The starting design is a 119-residue nanobody, modelled with its three CDRs and a little framework lying against helices and a loop of a bacterial YgjP-like metallopeptidase domain-containing protein. All structures and binding effects described here are inferred by computation rather than observed.

Target sequence: MKQEVKTTKQHFKRWTDDEEMRWSVQQWATRMGVKIPNIRFQMMENQWGTMTPSGWLALDPMLLTMPKELGEYVIVHELTHLLAPNHGKIFKLFLYAYMPDWEEREQKLQGYSTPRA

Starting nanobody: QVQLVESGGGLVQAGGSLRLSCAASGSISSKFLMGWYRQAPGKQRELVAAIFYNGITDYADSVKGRFTISRDNAKNTVYLQMNSLKPGDTAVYYCNLISWSVTSINEYWGQGTQVTVSS

Numbering runs sequentially along each chain, not by an antibody scheme. The nanobody's CDR2, together with L33 of CDR1, covers a largely hydrophobic stretch of the target from L93 to Y98, and framework L47 meets target K89. CDR3 reaches target L83, F94 and the segment from M32 to K35. Each trial alters the template, meaning the best design so far, and is compared with it.

Trial 1 is D58H/I105S. D58 in CDR2 rests on target L93, and I105 in CDR3 on target L83. As far as predicted binding goes, the pair is strongly detrimental. The variant has no reliable placement on the target. Losing an acid near target K89 or a hydrophobic contact could matter, but the effects cannot be separated.

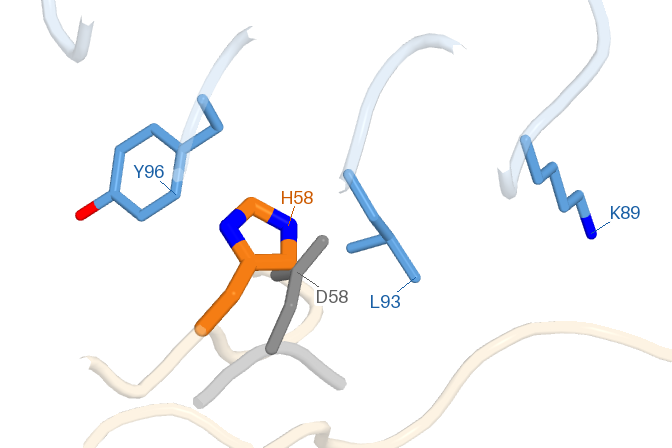
D58H beside target K89, L93 and Y96, with the old side chain gray, the new one orange and target residues blue. In every panel, a dashed line is a polar contact in that particular model; some don't hold up in repeat predictions, and the text doesn't count them.

Trial 2 is F52Y/V102S. F52 in CDR2 lies against target L93, F94 and A97, while V102 in CDR3 touches target V34 and K35 and makes a backbone-to-backbone hydrogen bond with G33. The combination makes for a much worse predicted binder, with no dependable docking. Both substitutions put a hydroxyl into a nonpolar contact, where shedding its water may be costly.

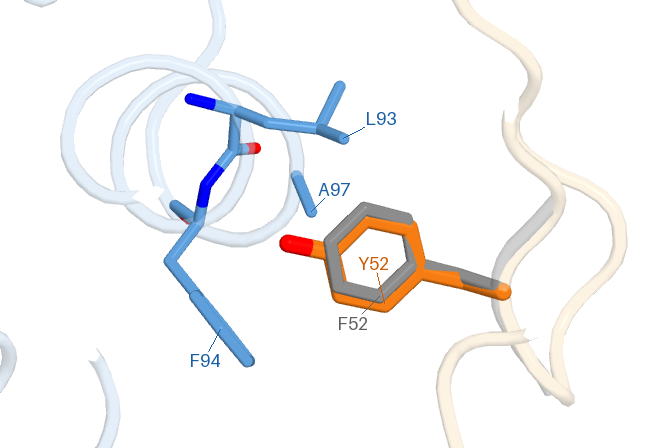
F52Y near target L93, F94 and A97, with the variant superposed on the template's pose.

Trial 3, A50R/Y53K, stays within CDR2. A50 grazes target L93, and Y53 hydrogen-bonds to target Y98. The variant is expected to bind far less strongly than the template, and its position is uncertain. Arginine may be too large for the space, and both new positive charges could be unwelcome on a helix bearing target K89.

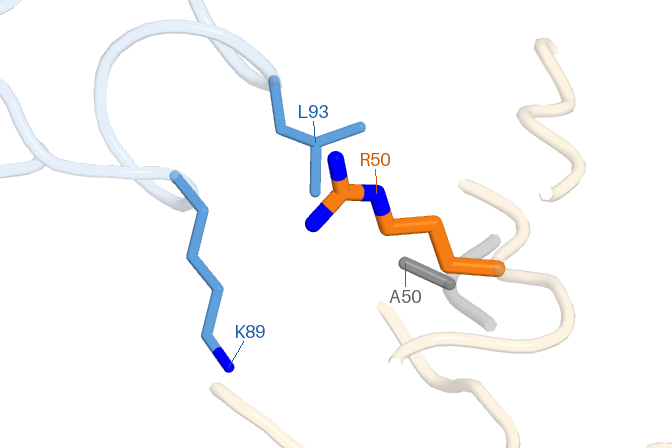
A50R with target K89 and L93.

Trial 4 is I56V/V102P. I56 in CDR2 sits on target Y96 and A97, and V102 lies along the target's G33 to K35 loop. In the modelled complex, the variant binds more favorably, and it becomes the template. V56 keeps the same partners. P102 rests on target G33 and V34, without the backbone hydrogen bond or the K35 contact. Proline may stiffen CDR3 in a useful shape, although this trial cannot assign the credit.

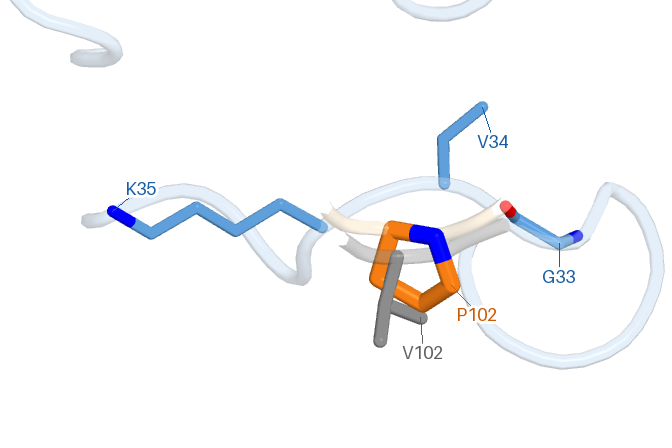
V102P alongside target G33, V34 and K35.

Trial 5 is S101T, at a CDR3 residue that only brushes target G33. For predicted binding it is essentially neutral, so S101 stays. Threonine makes the same marginal contact. Elsewhere, nanobody L47, D58 and I98 pick up target L93, Y96 and I90 respectively, and P102 leaves G33, with no evident net benefit.

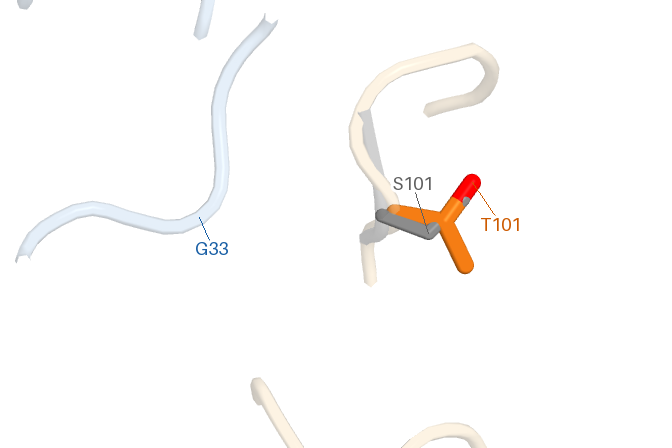
S101T next to target G33.

Trial 6 is K31N/F52I/D58E. K31 in CDR1 leans on target G33, F52 covers L93, F94 and A97, and D58 touches L93. Together they make for a better predicted binder, and all three are carried forward. N31 only skims G33, I52 keeps F94 and A97, and E58 reaches K89 as well as L93. Nanobody L47 gains target I90, V56 gains L93, and framework D61 forms a salt bridge with K89, while I105 eases off L83. A smaller residue at 52 and a longer acid at 58 may let the nanobody settle against the helix, but neither is isolated here.

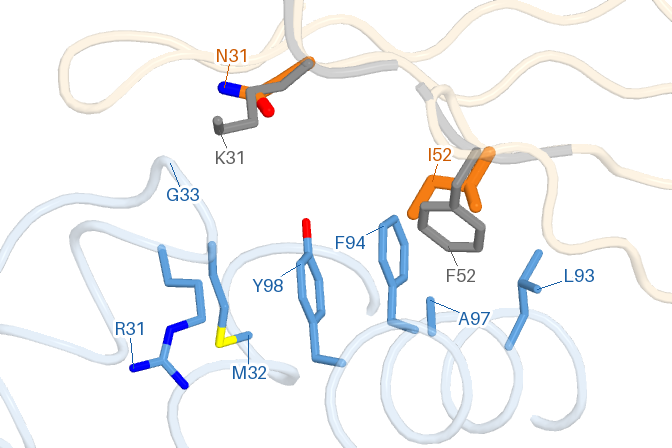
F52I and K31N with target R31, M32, G33, L93, F94, A97 and Y98.

Trial 7 is L33R, replacing a CDR1 leucine nestled against target I90, L93 and F94. The variant is predicted to bind less strongly than the template. It docks differently, with R33 against target M62. The original hydrophobic patch probably cannot accommodate a long, charged side chain.

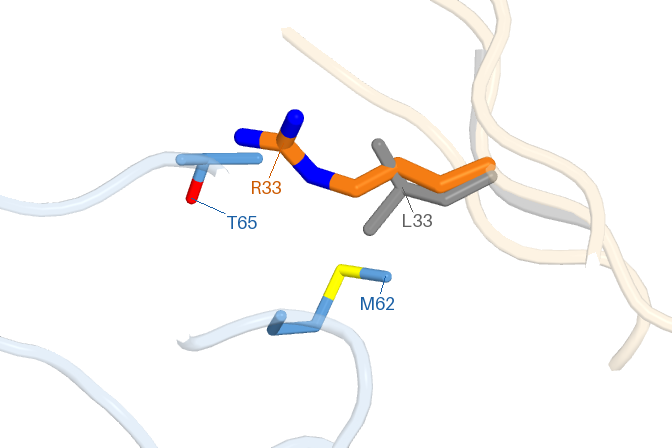
L33R near target M62 and T65, with the template superposed on the variant's pose.

Trial 8 is E58N, at the glutamate lying across target K89 and L93. In the computed complex, the variant binds far less favorably. N58 retains only L93, nanobody D61 loses its salt bridge to K89, and framework K64 no longer sits near that lysine. Any relief from separating the like charges is apparently outweighed. The charge and reach of E58 seem to hold this side of the nanobody in place.

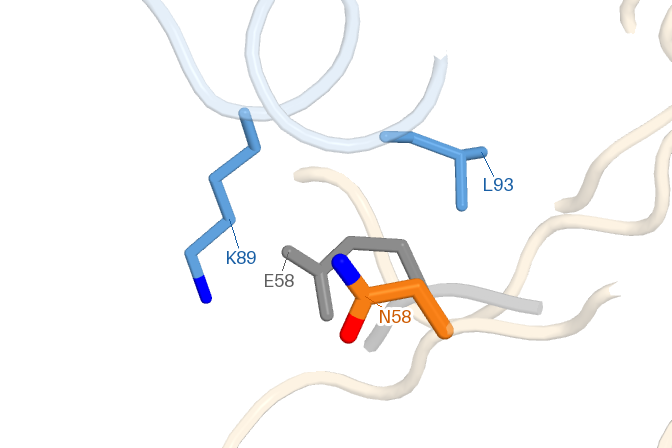
E58N beside target K89 and L93.

Trial 9 is I98L, at a CDR3 residue with no consistent target contact. As far as modelled binding goes, it is beneficial, and L98 joins the template. The leucine meets target F94, although nanobody L33 gives up L93. Moving the branch point one carbon outward probably lets the same nonpolar bulk reach the aromatic ring.

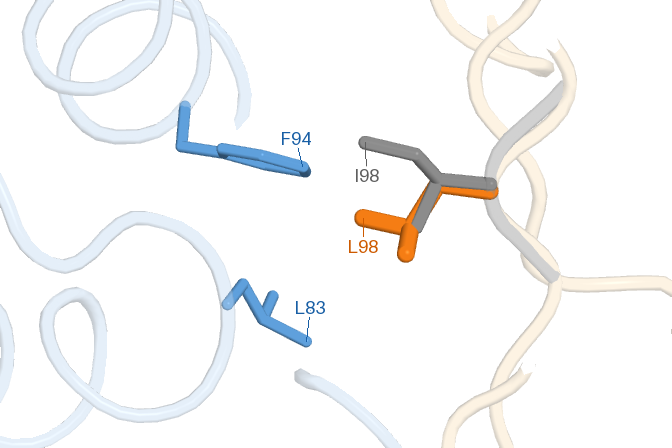
I98L with target L83 and F94.

Trial 10 is N31V, where the asparagine lightly touches target M32 and G33. This makes for a much worse predicted binder, with no trustworthy placement. Such faint contacts do not explain the effect. A β-branched residue might disturb the shape of CDR1.

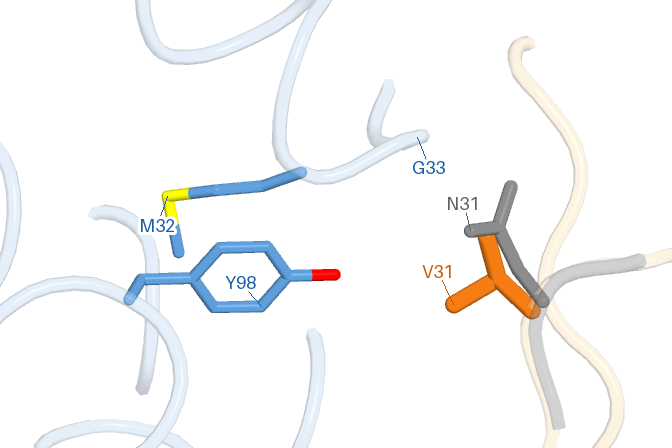
N31V near target M32, G33 and Y98.

Trial 11 is I52V/E58P/S101A. I52 contacts target F94 and A97, E58 spans K89 and L93, and S101 grazes G33. The variant is expected to bind much more weakly than the template, and no clear binding geometry emerges. Removing the glutamate would fit trial 8, but proline could also distort the strand, and the other substitutions may contribute.

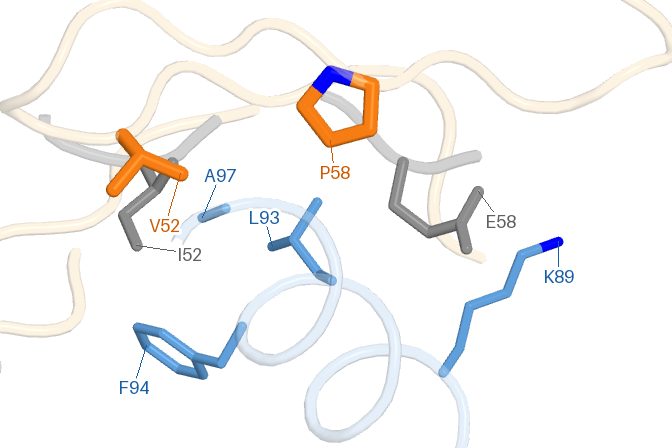
I52V and E58P with target K89, L93, F94 and A97.

Trial 12 is V56I, restoring the original residue where valine now touches target L93, Y96 and A97. In the model, the variant binds about as favorably as the template, which keeps V56. Isoleucine has the same partners, so its extra carbon seems immaterial. That points toward P102 as the source of the gain in trial 4, though the background has since changed.

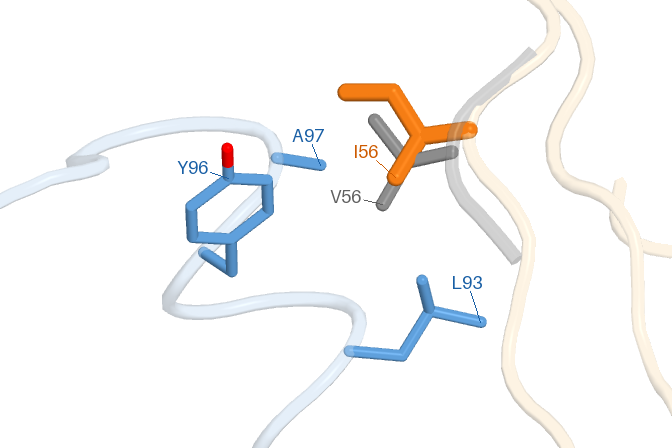
V56I against target L93, Y96 and A97.

Trial 13 is I52W, at the isoleucine resting on target F94 and A97. For predicted binding it is severely detrimental. Tryptophan keeps both partners and adds L93, but nanobody V56 loses L93, Y96 and A97. The large ring probably props the neighboring part of CDR2 off the helix.

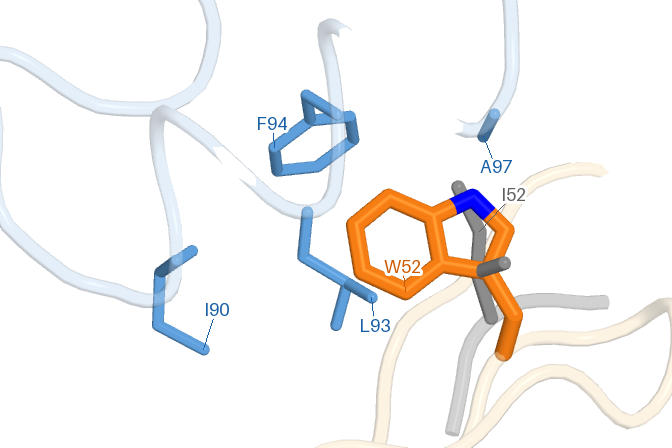
I52W among target I90, L93, F94 and A97.

Trial 14 is T57D, at a CDR2 residue in slight contact with target L93. It leaves the predicted binder practically unchanged, and T57 is retained. Aspartate is just as peripheral, which suggests that an acid near this helix helps only when suitably placed.

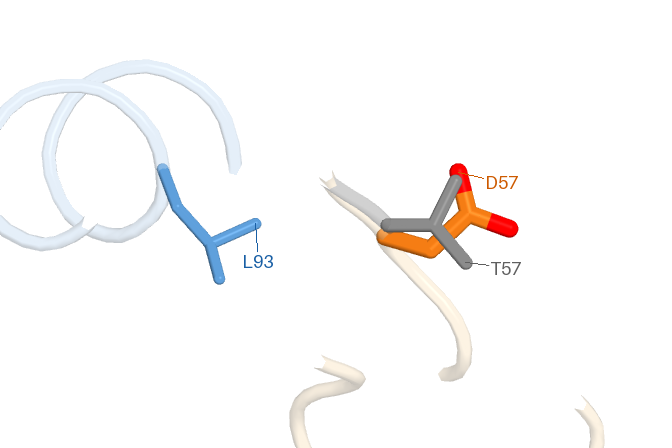
T57D next to target L93.

Trial 15 is Y59Q/I105P. Y59 in CDR2 skims target K89, and I105 now only brushes L82 and L83. The variant is computed to bind far less strongly than the template, without a credible docked position. The direct contacts offer little explanation. The tyrosine may support the nanobody's own fold, or a second proline may misshape CDR3.

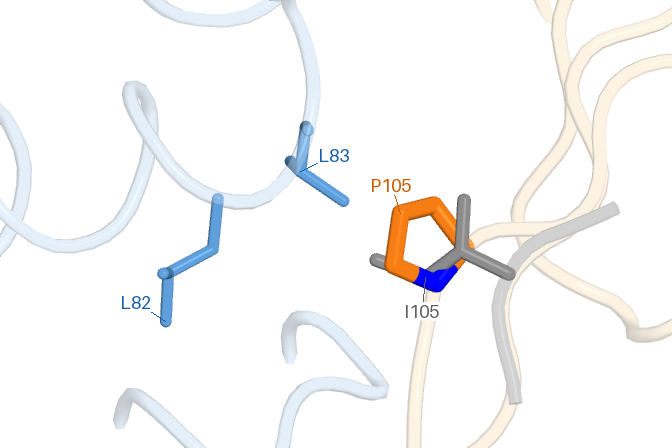
I105P near target L82 and L83.

Trial 16 is I105K, changing that same lightly engaged isoleucine alone. In the modelled complex, the variant binds about as favorably as the template, so I105 remains. The lysine hydrogen-bonds to the backbone of target L82, with no clear gain. In this template, position 105 apparently need not be hydrophobic.

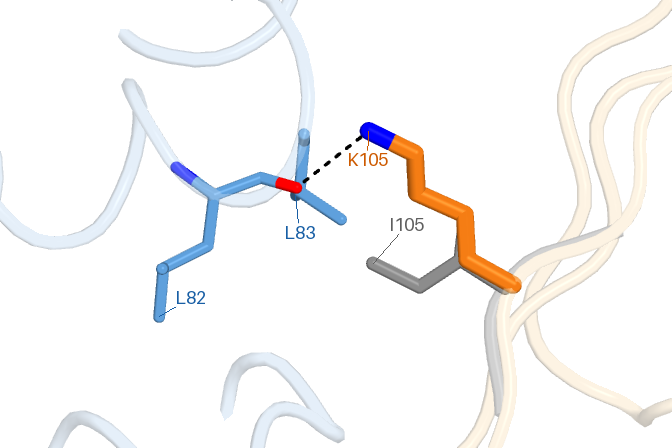
I105K beside target L82 and L83.

Trial 17 is Y53L/V56A/S101W. Y53 hydrogen-bonds to target Y98, V56 lies on L93, Y96 and A97, and S101 is at the edge of G33. As far as predicted binding goes, the set is highly detrimental. L53 has no lasting contact, A56 loses L93, and W101 still only grazes G33. Nanobody L33 and P102 also come away from target I90 and G33 respectively. The missing hydrogen bond and thinner packing are plausible causes, though no single substitution can be blamed.

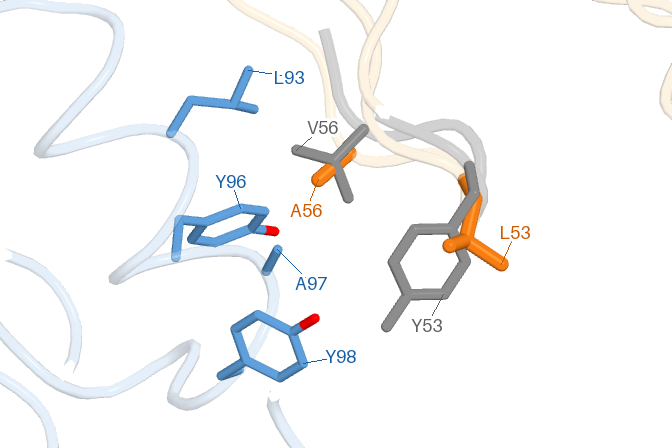
V56A and Y53L with target L93, Y96, A97 and Y98.

Trial 18 is E58N/W100G. E58 contacts target K89 and L93, while W100 in CDR3 lies against G33, L83 and F94 and hydrogen-bonds to the M32 backbone. The pair makes for a far worse predicted binder, whose placement is unresolved. Glycine removes a large contact surface, but E58N is already very costly alone, so the tryptophan's share is unknown.

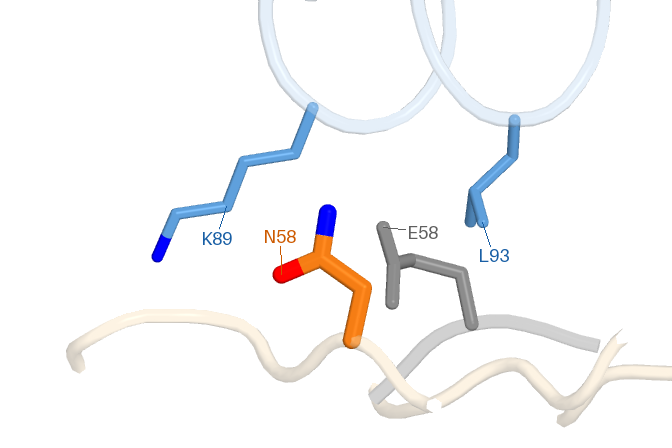
E58N with target K89 and L93.

Trial 19 is N31T/W100Y. N31 skims target M32 and G33, and W100 links that segment to L83 and F94. The variant is predicted to bind much less strongly than the template, and it cannot be placed with confidence. Tyrosine may fail to reproduce the indole's shape and hydrogen bond, but threonine is β-branched like the valine of trial 10, so either could be responsible.

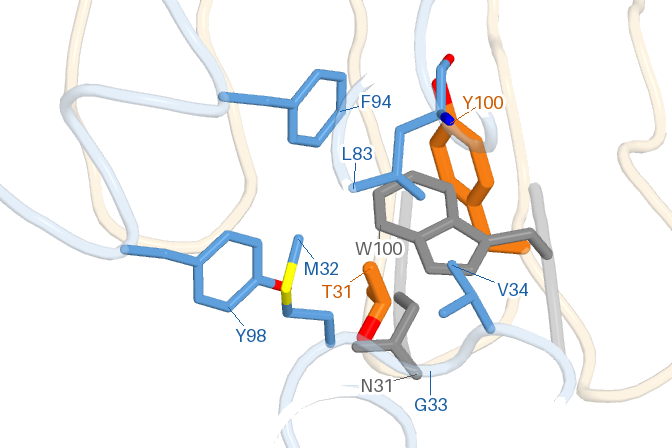
W100Y and N31T with target M32, G33, V34, L83, F94 and Y98.

The best design overall is the one from trial 9, carrying K31N/F52I/I56V/D58E/I98L/V102P. It is predicted to bind far better than the starting nanobody, and its interface is modelled with confidence.

Final nanobody: QVQLVESGGGLVQAGGSLRLSCAASGSISSNFLMGWYRQAPGKQRELVAAIIYNGVTEYADSVKGRFTISRDNAKNTVYLQMNSLKPGDTAVYYCNLLSWSPTSINEYWGQGTQVTVSS

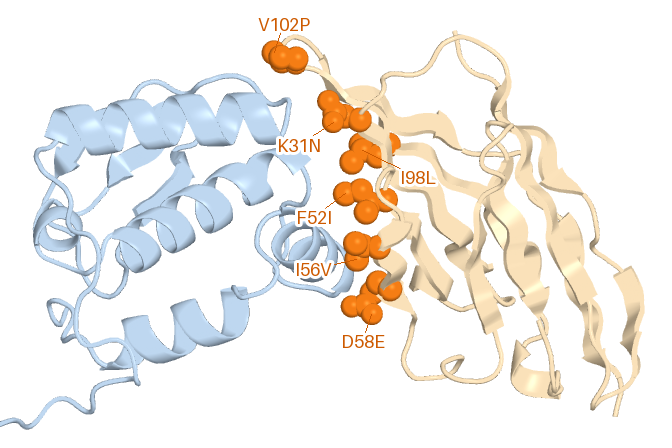
The whole final complex, with the target pale blue, the nanobody pale orange and the side chains that differ from the start as orange spheres.

For this target, the predictions favor a closely fitted hydrophobic surface over I90, L93, F94, Y96 and A97. The nanobody supplies it with leucines at 33, 47 and 98, isoleucine at 52, and valine or isoleucine at 56. At one edge, the models favor glutamate at 58, with D61, facing target K89. Elsewhere they retain Y53 bonded to target Y98, W100 bridging the target's M32 backbone, L83 and F94, and P102 against target G33, although these nanobody residues are only ever changed in combination.

The predictions argue against arginine at nanobody position 33, tryptophan at 52, a short neutral residue at 58, and valine or possibly other β-branched residues in place of N31. Positions 57, 101 and 105 each tolerate a polar substitution, but none offers an expected gain.